# Substitutions in a minibinder against a DUF2239 protein

The target is a DUF2239 domain-containing protein from Pseudomonadota.

Target sequence: MSDLLSKPCTAFEGHRLLLAGPLVEVALAVKTATEGGSPNAILVFDDTTGHVVDLDLRGSTAEIIERLSRPPQTFVGRHRPPATEPAEPAKDEGTEARGRGRPKLGVVSREVTLLPKQWDWLATQPGGASAVLRRLVDDARRNGGERQARRAAQEAAYHFMQAIAGDLPGYEEATRALFANDRLRLEHRIADWPHDIRAHALRLAFGAPDAPTSESDRKETP

Starting binder sequence: MTPDEQFDEAREELRRADIRDPDQRERLERRYDRLVDLYRSGSGRAPSLNEIALFAARIRQYARR

This is the structural model for those sequences.
Amino acid sequence: MSDLLSKPCTAFEGHRLLLAGPLVEVALAVKTATEGGSPNAILVFDDTTGHVVDLDLRGSTAEIIERLSRPPQTFVGRHRPPATEPAEPAKDEGTEARGRGRPKLGVVSREVTLLPKQWDWLATQPGGASAVLRRLVDDARRNGGERQARRAAQEAAYHFMQAIAGDLPGYEEATRALFANDRLRLEHRIADWPHDIRAHALRLAFGAPDAPTSESDRKETP
Amino acid sequence: MTPDEQFDEAREELRRADIRDPDQRERLERRYDRLVDLYRSGSGRAPSLNEIALFAARIRQYARR
């Protein structure tokens, strides 16, 4: 509900960053800049998705806030744009919640079938098969979350660059570097771009504004 | 007025623009093609009228060299 007004946004006036902050604060700053006679078009970006946010800034501050509080209308997507950039493998994730018996100690026993060589390998591991399997499953879950976050960051940076930088030199090579997760090559390809566009693209792609997510480190103490 | 009319107007503006740097013209043409593809795909947010207006302003900016 209040997420609509607080979602992180960044406004660009031409090629310069005007303001970054919650949607409501960015919208009001854009209204002020527009009423001050800004000669440049102003774009507002959703920093999570990289998409342009369309704002209706007519009327009073109260009218603007009321309109921003309504859910935005969303297209039902049909096709994605043709992309020449490298594609990442898709992955499927299901949810399961099955169990006939309930263990008393927070673990659940289930029968699994592995190849004989896999059982042989597990038998050589310190701690035993169950401990190794738990570690491998936890590692896979963590790696899957990291890949998903990387893809989301790459997509946000891509949408931002597409909307504001699509005619700048090296755009296609920059896009390739972005999806290759290659920070140095991306920095090289966009070195001549306007400073604020370059900095924001890198921030979306690699310097995530998720620095507060490290606060979940309290999960590490078990 | 409509998104289709705005795209048609931007295409004509790009065609008529006296853009001295042929590399810059090619980049603008490729950007136009991507914007049109975004609009037709329907996935996520289509380009806004503000994005199309910004693109038109960029064409005019380069055409005055």

All structures and binding effects described here are computed predictions, not experimental measurements.

## Charged side chains of helices 2 and 3

The first design applies L28K+R30D+A46M+R58Y to the starting binder. In helix 2, L28 rests against target D167 and R30 forms a salt bridge with target E172. Loop residue A46 has no stable contact, while R58 in helix 3 hydrogen-bonds to target H15 and pairs with target D167. The calculation strongly disfavors the combination, and the binder can no longer be placed reliably. Removing arginines from acidic partners is a plausible cause, although no substitution is tested alone.

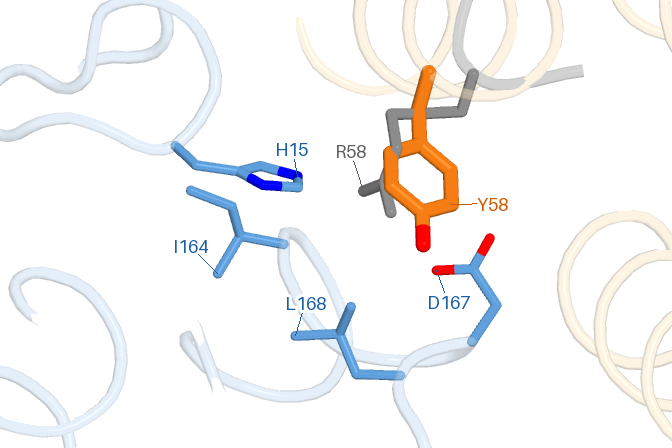
R58Y beside target H15, I164 and D167, with the old side chain gray, the new one orange and target residues blue. Dashes in these pictures mark polar contacts in a single prediction; the text follows the consensus of the predictions, so the two can differ.

E51Y replaces a helix 3 glutamate that lies against target V52. This design is far inferior by the score and yields no dependable binding geometry. An aromatic ring may be too bulky here, but there are no contacts to confirm this.

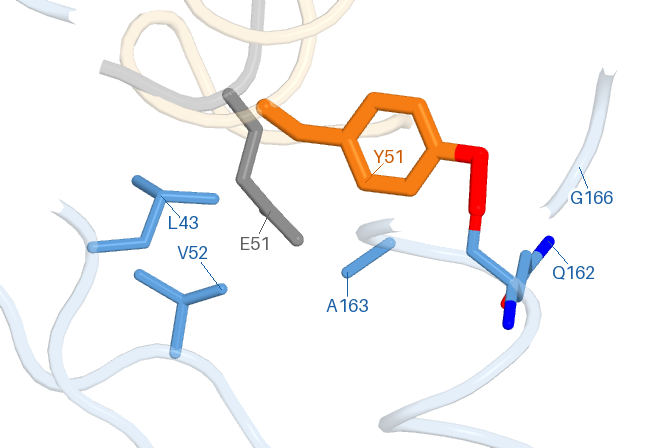
E51Y near target L43, V52, Q162 and A163.

In R27N+Y62N, both original residues hydrogen-bond to target D167. R27, in helix 2, does so through the target's backbone and also lies along target D167 and P169, while Y62 reaches over from helix 3. Predicted binding diminishes sharply, and the binder's position becomes uncertain. Asparagine is polar but may be too short at one or both sites.

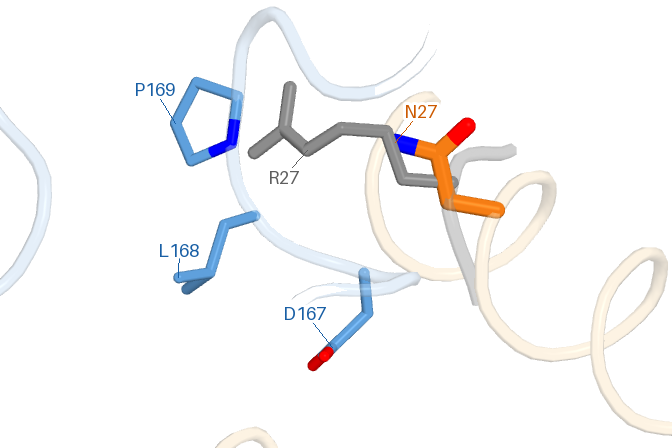
R27N beside target D167, L168 and P169.

## The surface around target I164

E12R+L54Y, again made on the starting sequence, changes a helix 1 residue without lasting target contact and a helix 3 leucine that touches target A41 and L43. The modelled interface improves greatly, and this becomes the working design.

Y54 keeps the leucine's partners, extends to target G14 and I164, and hydrogen-bonds to the backbone of that glycine. Elsewhere, Q24 and N50 gain hydrogen bonds to target D167 and D54, respectively, while R58 settles against target H15 but loses its salt bridge. Because R12 remains unengaged, the tyrosine is the likelier contributor, offering a ring to a hydrophobic patch and a hydroxyl to the nearby backbone, though its effect is not isolated.

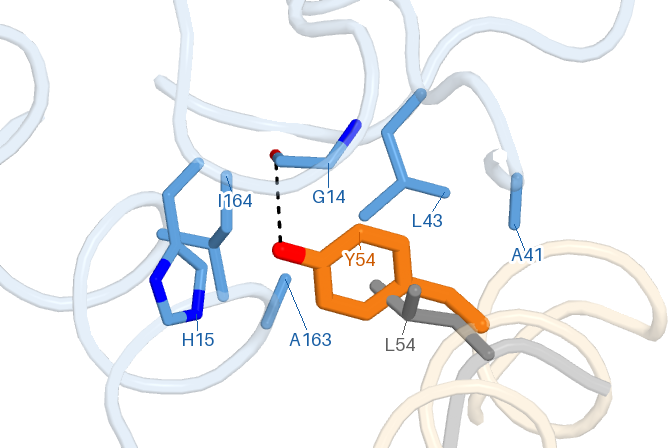
L54Y among target G14, A41, L43 and I164.

R31W replaces a helix 2 arginine that hydrogen-bonds to the backbone of target A163, lies against target G166 and D167, and forms a salt bridge with the latter. The calculation favors the substitution, which joins the working design. W31 covers target I164, G166 and D167 and hydrogen-bonds to the backbone of target Q162. R58 also recovers its salt bridge with target D167 and bonds to the backbone of target I164. The indole probably adds nonpolar contact while leaving the aspartate free for R58.

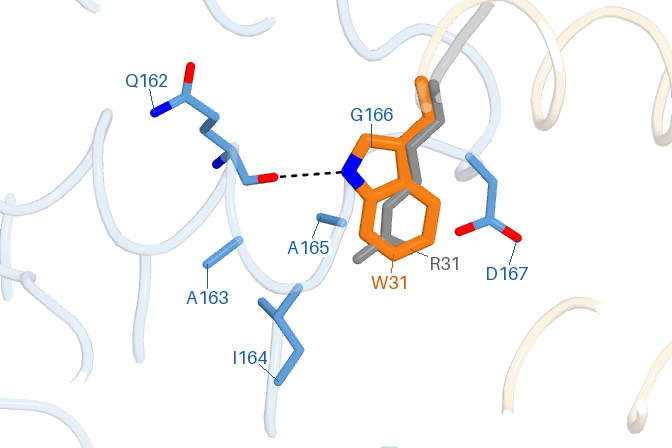
R31W against target Q162, I164, G166 and D167.

One helical turn along, L35N alters a leucine that only grazes target Q162. The result is inferior by the score. N35 makes the same marginal contact, so the interface does not explain the loss; asparagine may support the binder's own helix less well.

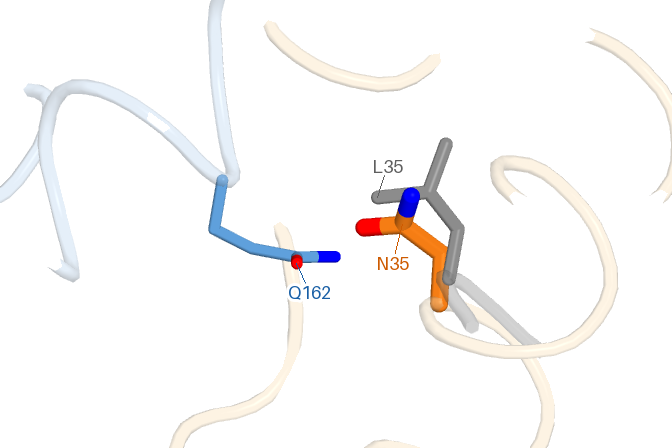
L35N next to target Q162.

W31F+S48H+E51Y+Y54S changes both aromatic residues that meet target I164, along with loop residue S48, which hydrogen-bonds to target D54, and E51, which now touches target V52 and A163. The modelled interface deteriorates severely, with no trustworthy placement of the binder. Phenylalanine lacks the indole's hydrogen-bond donor, serine lacks the tyrosine's ring, and E51Y is already disfavored alone, so several causes are possible.

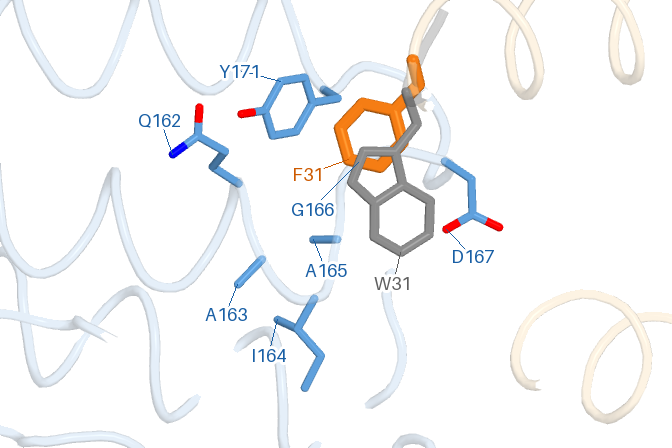
W31F laid onto the earlier design's pose, with target Q162, I164, G166 and D167.

## Contacts near target D54 and Q162

The next design is R34A+L35V+N50W+E51L. R34 bonds to the backbone of target G166, leans on target Y171 and pairs with target E172. L35 skims target Q162, N50 hydrogen-bonds to target D54, and E51 meets target V52 and A163. Together the substitutions are predicted to diminish binding greatly.

W50 spreads over target V30, I42, D54, L55 and L57, and L51 adds target L43. However, A34 loses the arginine's interactions and, like V35, only brushes target Q162, while Q24, L38 and S48 also lose contacts. The added hydrophobic contact apparently cannot make up for the polar interactions given up.

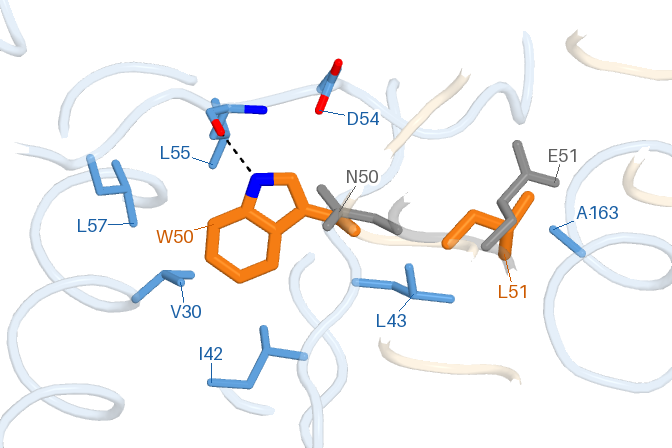
N50W+E51L with target V30, I42, L43, D54, L55 and L57.

G44P+R45Y+L49K+N50P alters the binder's loop and the start of helix 3. G44 has no persistent partner, R45 touches target H51 and bonds to the backbone of target V52, and L49 grazes target D54, to which N50 hydrogen-bonds. This design is superior by the score, and all its substitutions are carried forward.

Y45 engages a different surface, lying across E155, Y158 and H159 of a target helix. It hydrogen-bonds to target E155 and, through its backbone, to target Q162. P50 sits against target V52 and D54, P44 just reaches target H159, K49 has no stable contact, and S48 loses its hydrogen bond. The new helix contact and stiffening by the prolines may both help, but their shares cannot be separated.

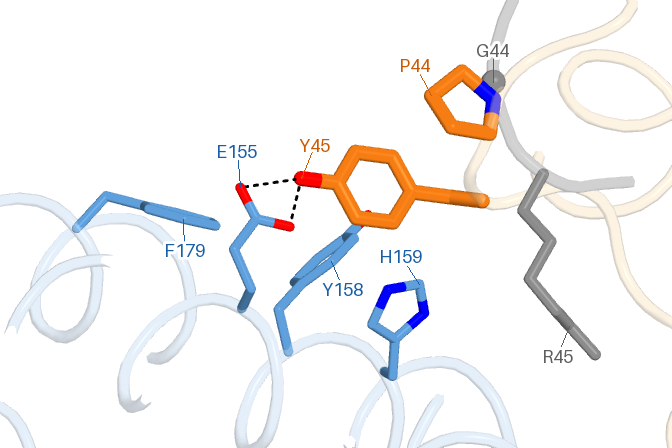
G44P+R45Y with target E155, Y158 and H159, the old binder laid onto the new pose.

L35F puts a ring in place of the leucine at the fringe of target Q162. Predicted binding is essentially unchanged, and the working design keeps leucine. F35 makes fuller contact with target Q162, but L38 loses its own, suggesting an even trade.

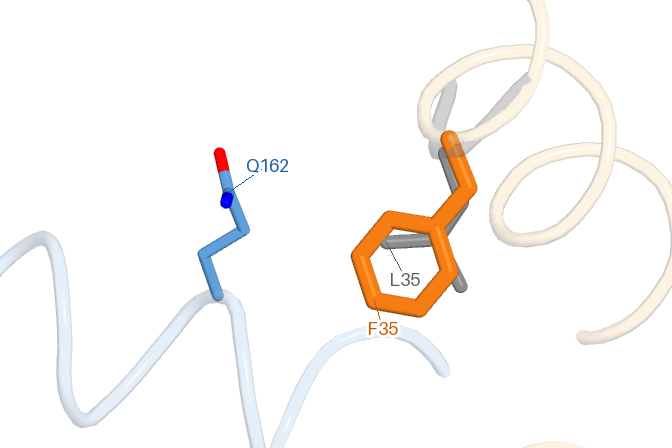
L35F next to target Q162.

L28H+R30N+P50R+Y54L spans both contacting helices. L28 and R30 meet target D167 and E172, P50 rests on target V52 and D54, and Y54 occupies the patch beside target G14. The design is heavily disfavored by the calculation, and no well-defined complex emerges. Reverting Y54 plausibly contributes, as may losing the charge at position 30.

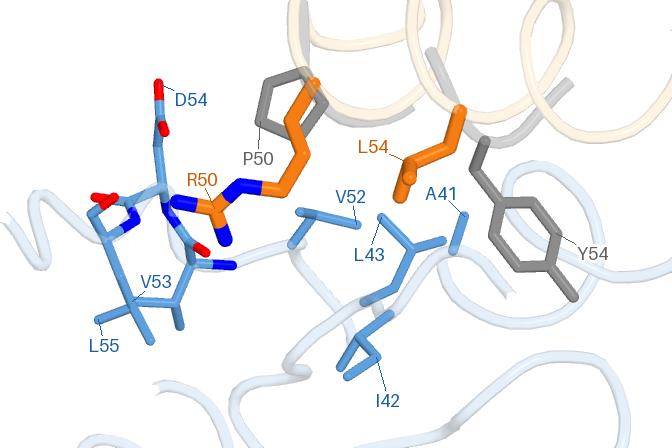
P50R+Y54L laid onto the earlier design's pose, with target A41, L43, V52 and D54.

## The acidic stretch from target D167 to E172

L28R+R30K replaces the leucine against target D167 and the arginine paired with target E172. The modelled interface deteriorates markedly. R28 does form a salt bridge with target D167, but K30 scarcely reaches target E172. In addition, W31, L38 and R58 lose close contact with target I164, Q162 and D167, respectively. Positive charge alone seems insufficient: lysine may be too short, and R28 may crowd a well-attended aspartate.

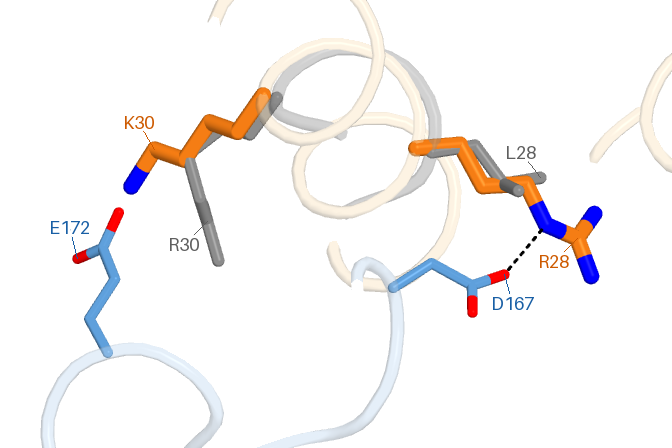
L28R+R30K facing target D167 and E172.

R27I+R34I exchanges the arginines that bond to the backbone of target D167 and G166 and lie along target P169 and Y171. By the score it is far inferior, and the binder finds no reliable orientation. Isoleucine side chains can supply neither those hydrogen bonds nor R34's salt bridge to target E172, which probably explains the loss.

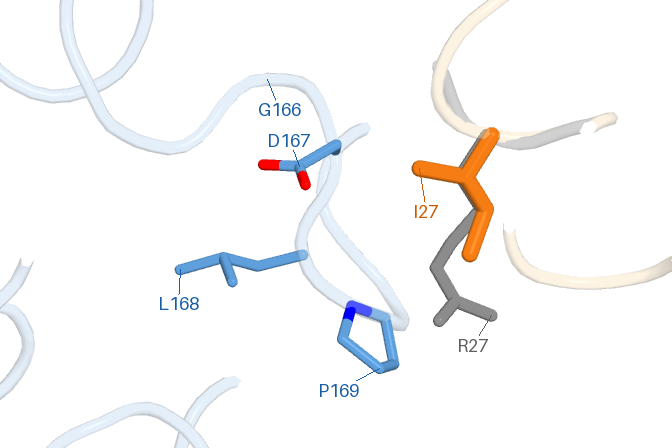
R27I laid onto the earlier design's pose, with target G166, D167 and P169.

R27V changes only the arginine running along target D167 and P169. The substitution is predicted to diminish binding substantially. The binder adopts a different pose, in which V27 touches the target's L28, suggesting that the arginine helps fix the original orientation.

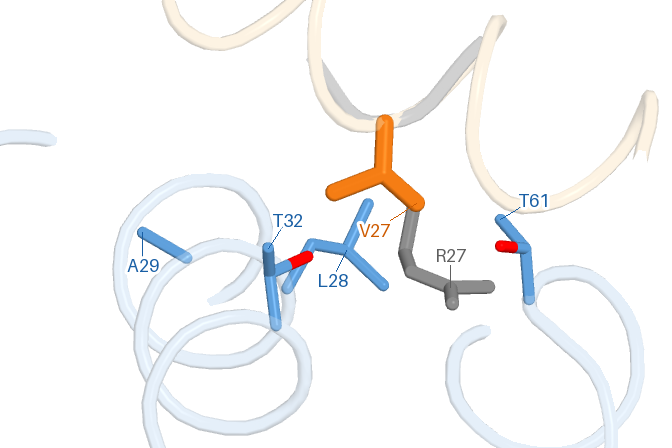
R27V with target L28, A29, T32 and T61, the old binder laid onto the new pose.

R27K+Y62N changes the same arginine together with Y62, which in the working design only brushes target H15 and D167. The calculation disfavors the pair by a wide margin. K27 still lies against target D167 but lacks the backbone hydrogen bond and the contact with target P169. N62 stays peripheral, and L38 parts from target Q162. Lysine thus appears a poor stand-in for arginine, although Y62N may share responsibility.

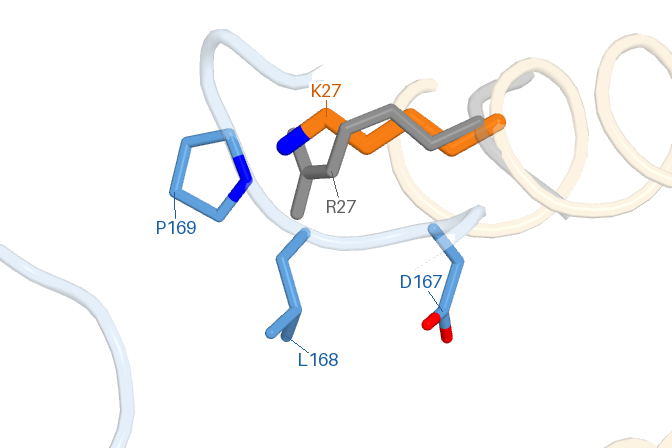
R27K beside target D167, L168 and P169.

## The interface as a whole

The best design carries E12R+R31W+G44P+R45Y+L49K+N50P+L54Y. It is far superior to the start by the score, and its interface is confidently predicted.

Final sequence: MTPDEQFDEARRELRRADIRDPDQRERLERWYDRLVDLYRSGSPYAPSKPEIAYFAARIRQYARR

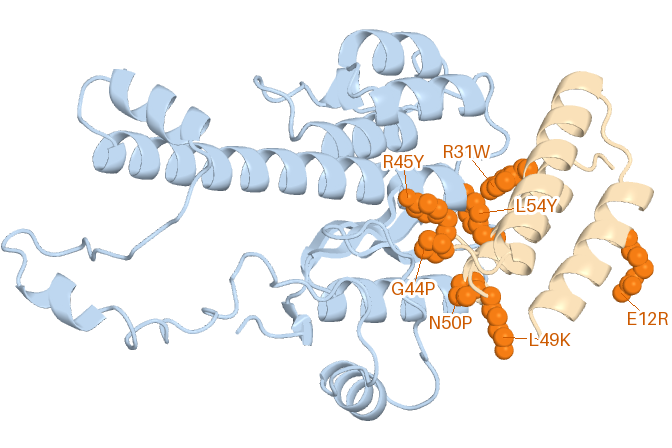
The final complex, with the target pale blue, the binder pale orange and side chains that differ from the start as orange spheres.

The predictions favor aromatic side chains that both cover target surface and form hydrogen bonds: tryptophan at binder position 31 and, on the evidence of combined substitutions, tyrosines at 54 and 45. They also favor keeping arginines at 27, 30, 34 and 58 to reach target D167, E172 and the nearby backbone, with the most direct evidence at 27. Proline is accommodated at 50, and either leucine or phenylalanine at 35.

Tyrosine at 51, asparagine at 35 and valine at 27 are each disfavored alone. The calculations also argue against combinations that remove Y54, or that sacrifice those arginines for a new salt bridge or a broader hydrophobic contact.